Side chains at the interface of a minibinder and a SUF system NifU family protein

The surface this binder covers is mostly helical, with exposed hydrophobic side chains lying among arginines, a lysine and a pair of acidic residues. It belongs to our target, a SUF system NifU family Fe-S cluster assembly protein from Chloroflexota. Every structure and effect described here rests on computer prediction, not measurement.

Target sequence: MAESGLLEDLYREIILDHYRQPRNRDAAIEPTCSADGANPLCGDQVRIDVALDGDVIRNISFSGQGCSISQASASMMTEYVKGRTTAEALGGVDAFQQMMLTGEAPEIDGFDDIASLVGVAKFAARVKCASLGWKTLAQALAEGGGTVTTEDGSR

Starting minibinder, 65 residues: PPFPFEYFKGLTPEEVFENFEEFKKEYKENGGSKEEYEMVLSYFFDYFLENDGELYDRFMELAYQ

Structure prediction before any mutation:
Amino acid sequence: MAESGLLEDLYREIILDHYRQPRNRDAAIEPTCSADGANPLCGDQVRIDVALDGDVIRNISFSGQGCSISQASASMMTEYVKGRTTAEALGGVDAFQQMMLTGEAPEIDGFDDIASLVGVAKFAARVKCASLGWKTLAQALAEGGGTVTTEDGSR
Amino acid sequence: PPFPFEYFKGLTPEEVFENFEEFKKEYKENGGSKEEYEMVLSYFFDYFLENDGELYDRFMELAYQ
Repeated sequence: MAESGLLEDLYREIILDHYRQPRNRDAAIEPTCSADGANPLCGDQVRIDVALDGDVIRNISFSGQGCSISQASASMMTEYVKGRTTAEALGGVDAFQQMMLTGEAPEIDGFDDIASLVGVAKFAARVKCASLGWKTLAQALAEGGGTVTTEDGSR
Repeated sequence: PPFPFEYFKGLTPEEVFENFEEFKKEYKENGGSKEEYEMVLSYFFDYFLENDGELYDRFMELAYQ
């Protein structure tokens, strides 16, 4: 009812804020691992650079081109994982994937902005856009670098 | 599919919303490629996200009804 409309308005404003004022975009860092990802259906491209200090993500940067959802999602992702361990970051990847599968926002500390993307779950093409940065992060952390070339089956 | 330029260029948000409604009706009545339908919905999603919060809310409620 009126309360749900106010929540949708808030979510929209959070998404637009991250799209128009992205965090950690094109930041100059010295990465210890990196990956490139692409969504061939819509042409989105992202690169994730990660600077690790032990198992802690000391710094992170994203770059590339994409729709408002892919850019906003990458911005939210980098803000969430910066300063966390790789284990916590991968837990965030899993939580984000579950949100896209279920259409339900998780109760995870630090996920408030990310939860604004919960409505994307019903738009299959937008789920791929929203997921790209998160999948690319997981690739960077798992292989210590490389390229994700196709959305399905890429490693 | 090609960008559906005619749904958006020079139109008010209300006119774009009318185009969304007609597009949805045509798909329900005539069928078509699910992949193309979802791609065109994505363009309407992007439009309302950026251009009109009230119509964005209505679009989000109606897109998959």

At the start, the binder's helix 2 sets Phe45 against target Ile69, Phe123 and Arg126, engages that arginine through Ser42 and Asp46, and rests Leu49 on target Arg12 and Ile15. From helix 3, Tyr56 meets target Arg12, Asp57 lies near target Glu8 and Asp9, and Phe59, Met60 and Ala63 gather around target Phe123. Each step mutates the best design so far and is compared with it.

1. The takeaway for p.Asp52Ser is that predicted binding holds steady. This binder loop residue only grazes target Arg12, whether it is aspartate or serine. Its negative charge therefore seems to contribute little, despite the nearby arginine. We keep the starting design.

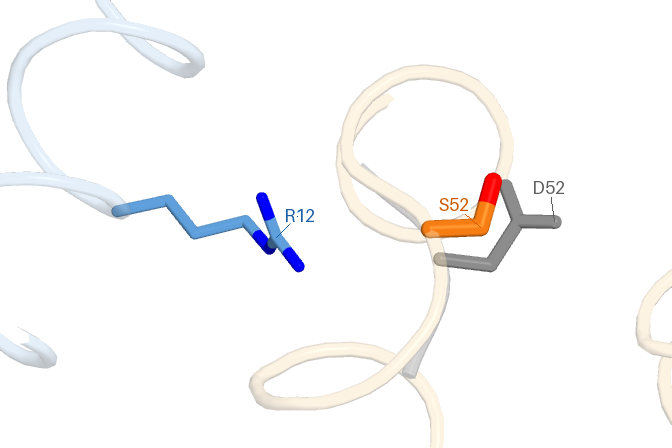
The p.Asp52Ser mutation, with the old side chain in gray, the new one in orange and target Arg12 in blue. Dashes in these pictures mark polar contacts in a single prediction; only those that persist from model to model count as bonds in the text.

2. For p.Phe48Trp with p.Tyr56Asp, the computed effect on binding is unfavorable. Beforehand, Phe48 in helix 2 brushes target Arg12, while Tyr56 lies against it. The variant cannot be placed reliably, so its contacts are unknown. Aspartate offers an arginine the opposite charge but lacks the broad face of a ring, which may matter here; the bulkier tryptophan could also be responsible. Neither mutation is kept.

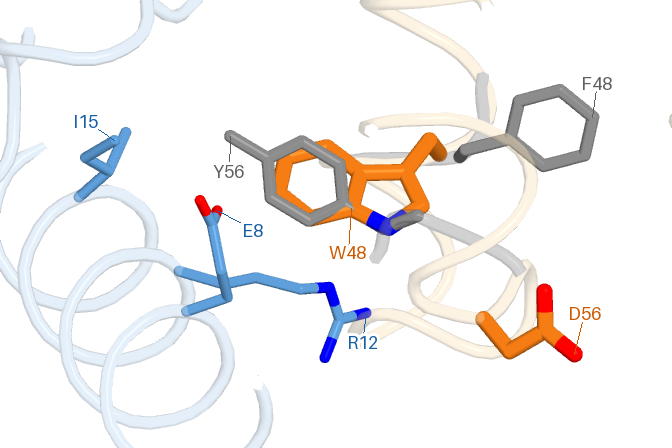
The p.Tyr56Asp and p.Phe48Trp variant laid onto the earlier pose, with target Glu8, Arg12 and Ile15.

3. The variant carrying p.Phe45Trp and p.Gly53Glu is expected to bind less tightly than the best design so far. Binder Phe45 sits among target Ile69, Phe123 and Arg126, and Gly53 in helix 3 lies just within reach of target Asp9 and Arg12. No dependable arrangement emerges for the variant. Tryptophan may be too large for the site, or glutamate may be repelled by Asp9. The starting design stays.

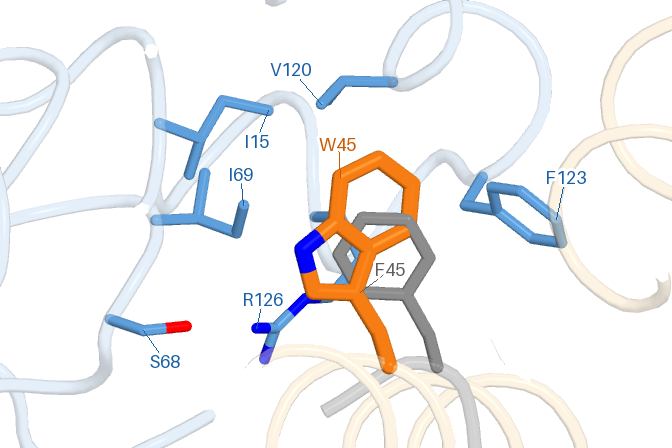
The p.Phe45Trp mutation among target Ile15, Ser68, Ile69, Val120, Phe123 and Arg126.

4. According to the structural model, p.Ser42Gly with p.Ala63Val greatly increases binding. Binder Ser42 leans on target Arg126 and hydrogen bonds to it, whereas glycine hardly meets it. Valine contacts target Phe123 as alanine does, and binder Tyr64 loses its contact with that ring. These contacts do not explain the gain. Removing the serine side chain might let helix 2 settle more comfortably, but this step cannot separate the two mutations. Both are carried forward.

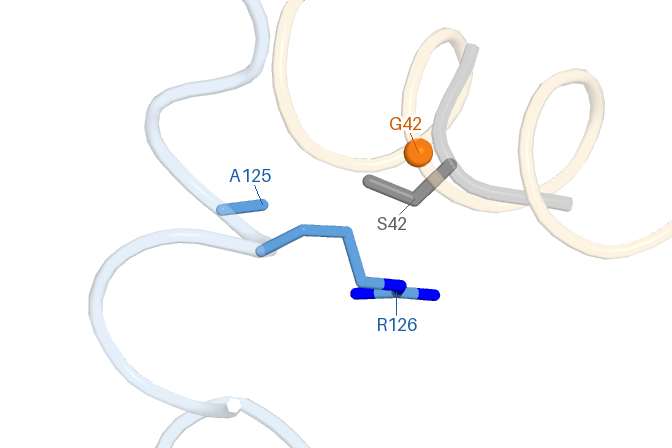
The p.Ser42Gly mutation beside target Ala125 and Arg126.

5. There is reason to expect that p.Glu38Val makes binding much weaker. Glu38, in the binder's helix 2, has only glancing contact with target Ala124 and Ala125, and the variant has no trustworthy placement. So light a contact does not account for so large a loss. One possibility is that valine, which branches close to the backbone and suits helices less well, unsettles helix 2. Glu38 stays.

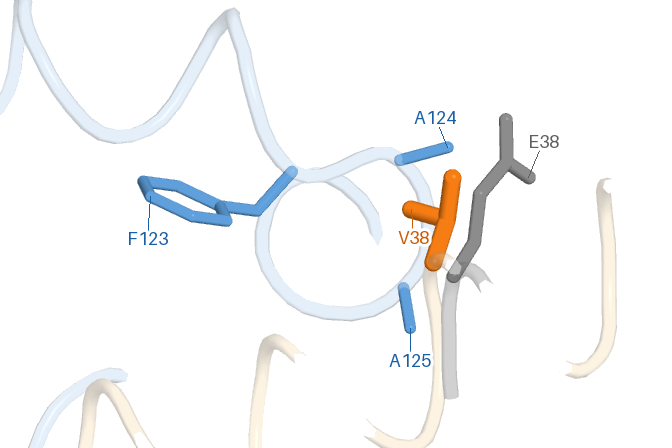
The p.Glu38Val mutation near target Phe123, Ala124 and Ala125.

6. Once p.Gly53Ala and p.Tyr64Gln are made, the binder is predicted to grip more loosely than the best design so far. Ala53 gains fuller contact with target Arg12. In the binder's terminal loop, Gln64 still rests on target Lys122 but lacks the tyrosine's hydrogen bond to target Glu8. Elsewhere, binder Leu49 trades target Ile69 for Leu16, binder Asp46 loses its packing against target Arg126, and binder Glu50 loses a hydrogen bond to target Ser68. These scattered losses plausibly outweigh the gains, and the pair is dropped.

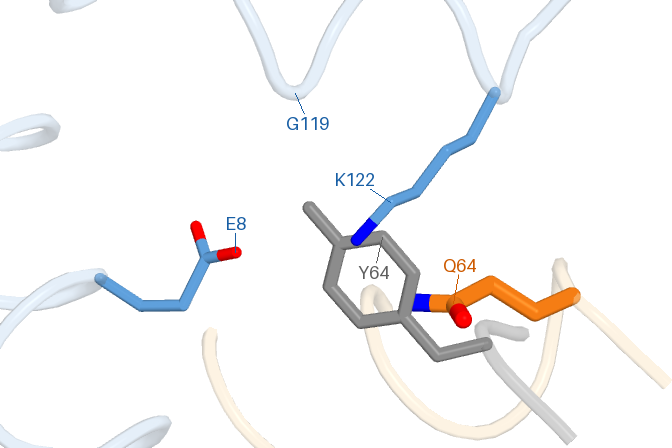
The p.Tyr64Gln mutation with target Glu8, Gly119 and Lys122.

7. The takeaway for p.Tyr56Phe with p.Tyr64His is that predicted binding deteriorates sharply. The first mutation removes the hydroxyl from the ring lying against target Arg12. The second puts a smaller ring where tyrosine reaches target Glu8 and Lys122. The variant's position is too uncertain to read new contacts, and either change could carry the cost. Keeping both residues aromatic is apparently not enough, and we retain the tyrosines.

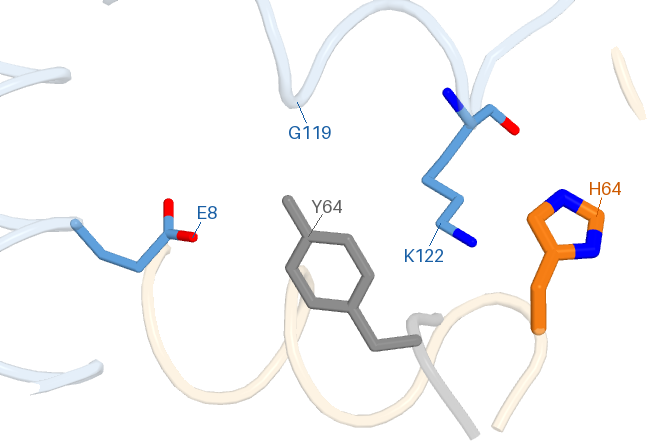
The p.Tyr64His mutation, with the variant laid onto the earlier pose, near target Glu8, Gly119 and Lys122.

8. For p.Asp46Asn with p.Asn51Glu, the modelled effect on binding is strongly unfavorable. Binder Asp46 forms a salt bridge with target Arg126. Asparagine, similar in shape but neutral, only skims that arginine and target Cys67, Ser68 and Ile69. Position 51, further along helix 2, remains at the fringe of target Arg12. The lost salt bridge is the likelier cause, although it is not tested alone. Neither mutation is kept.

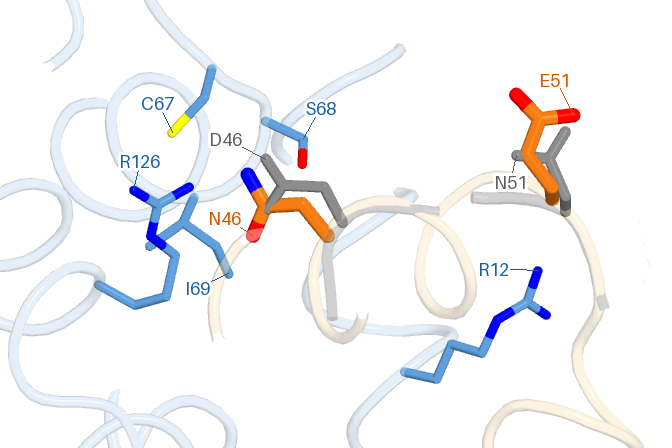
The p.Asp46Asn and p.Asn51Glu mutations with target Arg12, Cys67, Ser68, Ile69 and Arg126.

9. The variant carrying p.Gly42Lys and p.Tyr56Phe is expected to bind far less tightly than the best design so far. The binder adopts a different pose. Position 42 leaves target Arg126, and its lysine forms a salt bridge with target Asp9 while pressing against the like-charged Arg12. Position 56 moves from target Arg12 to Ser68 and Ile69. A long, positive side chain may fit poorly beside Arg126, though the missing hydroxyl could also contribute. The pair is dropped.

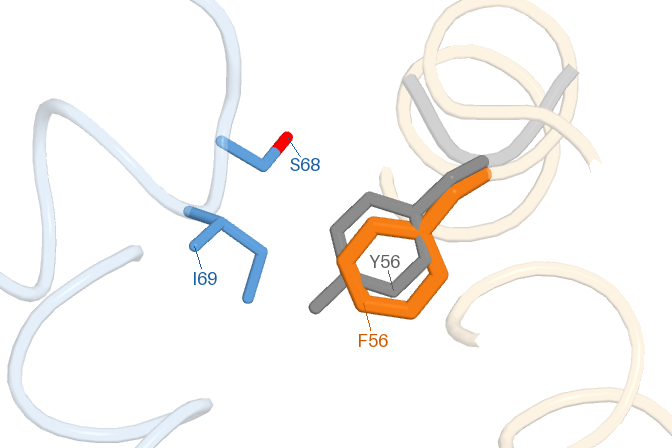
The p.Tyr56Phe mutation, with the old binder laid onto the new pose, beside target Ser68 and Ile69.

10. According to the structural model, p.Leu49Gln greatly decreases binding. Binder Leu49 nestles against target Arg12, Ile15 and Ile69 and makes a backbone hydrogen bond with Arg12. With glutamine, no convincing bound arrangement is found. Because this mutation stands alone, we can assign the loss to position 49, where a polar amide is probably a poor partner for the target's isoleucines. Leu49 stays.

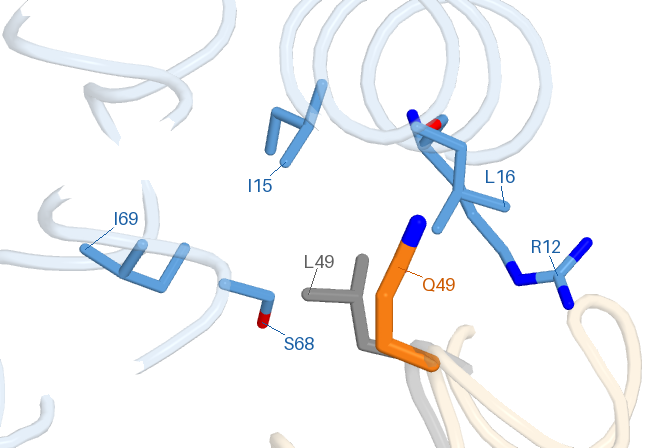
The p.Leu49Gln variant laid onto the earlier pose, with target Arg12, Ile15, Leu16, Ser68 and Ile69.

11. There is reason to expect that p.Asp57Lys with p.Tyr64His makes binding stronger. Binder Asp57 holds a negative charge near target Asp9. Lysine replaces that mismatch with a salt bridge and lies along target Gly5, Glu8 and Asp9. His64 gives up the hydrogen bond to Glu8, but it stays against target Lys122, bonds to that residue's backbone and reaches target Phe123, which binder Leu41 ceases to contact. The charge reversal is an attractive explanation, though histidine may help too. Both mutations are carried forward.

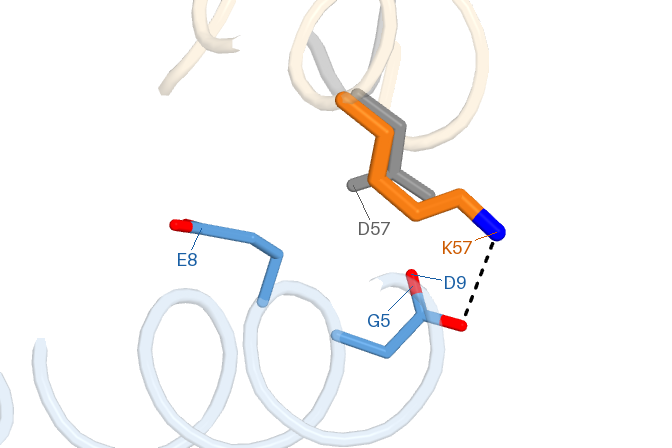
The p.Asp57Lys mutation with target Gly5, Glu8 and Asp9.

12. Once p.Leu49Ile and p.Lys57Ser are made, the binder is predicted to grip much more loosely than the best design so far. Ile49 keeps leucine's contacts with target Arg12 and Ile15 but misses Ile69. Ser57 offers target Asp9 a hydrogen bond in place of lysine's salt bridge and packing. Binder Glu50 also loses its bond to target Ser68, and binder His64 parts from target Phe123. Altered branching at 49 and lost reach and charge at 57 may both count. Neither mutation is kept.

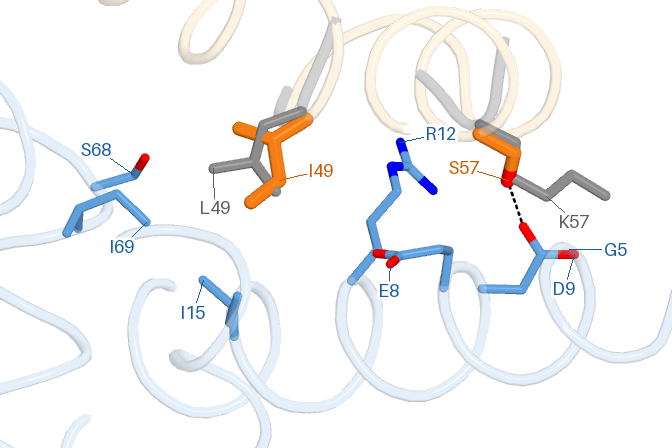
The p.Leu49Ile and p.Lys57Ser mutations with target Gly5, Glu8, Asp9, Arg12, Ile15, Ser68 and Ile69.

13. The takeaway for p.Gly42Gln with p.Tyr43Glu is that computed binding falls steeply. In the best design so far, Gly42 has a backbone hydrogen bond with target Arg126. Glutamine contacts target Phe123, Ala125 and Arg126 and bonds to the backbone of the latter two, while binder His64 loses Phe123. Binder position 43 scarcely meets Arg126 with either side chain. Added contacts need not mean a better fit: glutamine may wedge helix 2 outward, or losing Tyr43 may disturb the binder itself. The pair is dropped.

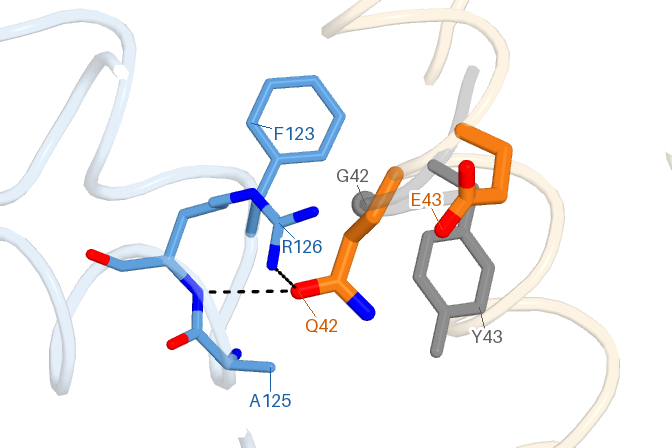
The p.Gly42Gln and p.Tyr43Glu mutations beside target Phe123, Ala125 and Arg126.

14. For p.Val63Ala, the predicted effect on binding is favorable. Both side chains touch target Phe123, but with alanine, binder Leu41 regains that ring and binder Glu38 settles against target Ala124. The smaller residue in helix 3 seems to leave room for helix 2 to close in. This suggests that Gly42 drives the gain in step 4, although the surrounding sequence now differs. The restored Ala63 is carried forward.

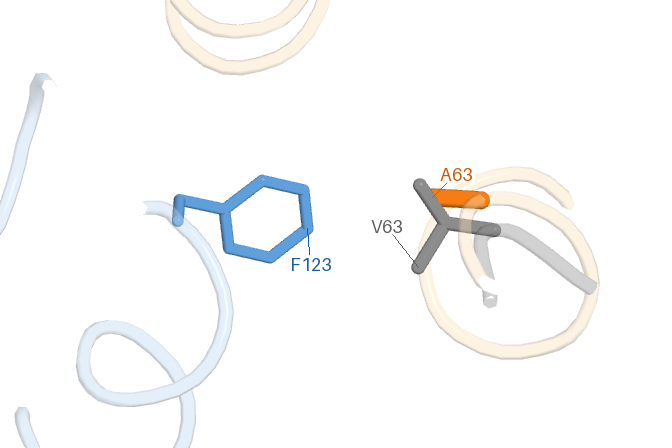
The p.Val63Ala mutation beside target Phe123.

15. The variant carrying p.Asp46Tyr and p.Phe48Asp is expected to bind far less tightly than the best design so far. Tyrosine cannot reproduce the salt bridge from binder Asp46 to target Arg126. Binder Phe48 makes only slight contact with target Arg12, but its ring may support the binder's own fold. These remain inferences, since the variant's placement is unresolved. Neither mutation is kept.

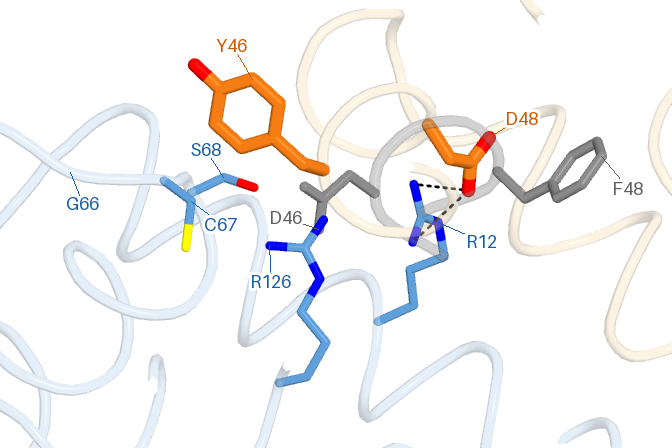
The p.Asp46Tyr and p.Phe48Asp mutations with target Arg12, Gly66, Cys67, Ser68 and Arg126.

16. According to the structural model, p.Tyr56Phe with p.Lys57Ser decreases binding. Phe56 still lies against target Arg12, but Ser57 only brushes target Glu8 and Asp9, losing lysine's salt bridge and packing. Binder Glu54 no longer sits close to the like-charged Asp9, a relief that apparently does not compensate. The contacts point to the loss of lysine, without excluding a role for the tyrosine hydroxyl. The pair is dropped.

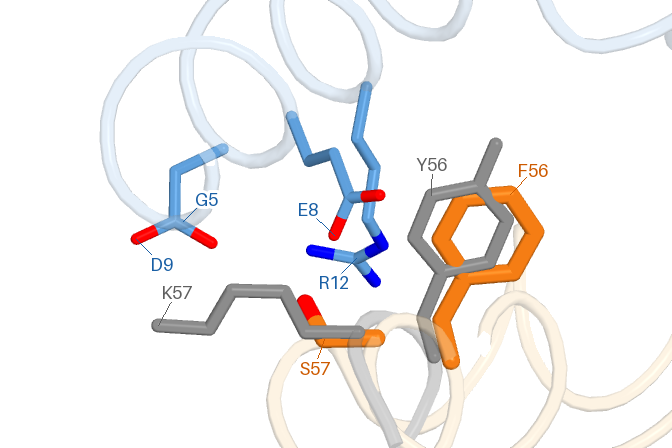
The p.Lys57Ser and p.Tyr56Phe mutations with target Gly5, Glu8, Asp9 and Arg12.

The best design overall comes from step 14 and differs from the start by p.Ser42Gly, p.Asp57Lys and p.Tyr64His. It is predicted to bind far better than the start, with a confidently modelled interface.

Final sequence: PPFPFEYFKGLTPEEVFENFEEFKKEYKENGGSKEEYEMVLGYFFDYFLENDGELYKRFMELAHQ

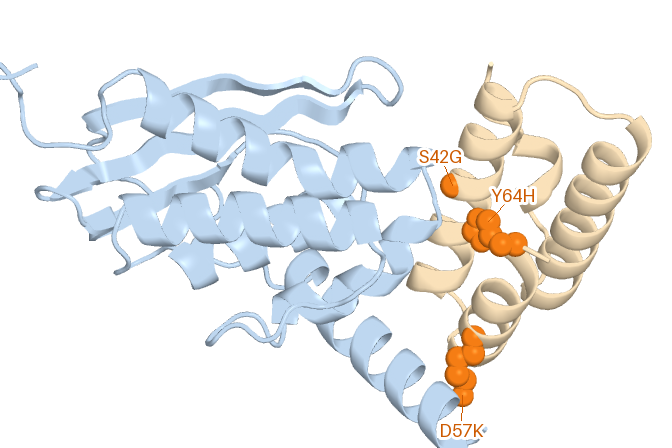
The final complex, with the target in pale blue, the binder in pale orange and the side chains that differ from the start as orange spheres.

What does this target want from a binder? The predictions favor covering target Phe123 with binder Leu41, Phe45, Phe59, Met60 and Ala63, with alanine preferred to valine at 63 and His64 alongside, reaching target Lys122. They favor leucine at binder position 49, spanning target Arg12, Ile15 and Ile69, and glutamate over valine at 38. On the less direct evidence of paired mutations, they also favor glycine at 42 and a negative aspartate at 46 beside target Arg126, tyrosine at 56 against target Arg12, and a long, positive lysine at 57 facing target Glu8 and Asp9. They argue against a polar side chain at 49 and, more tentatively, against extra bulk at 42 or 45, a neutral residue at 46, and a short or acidic one at 57.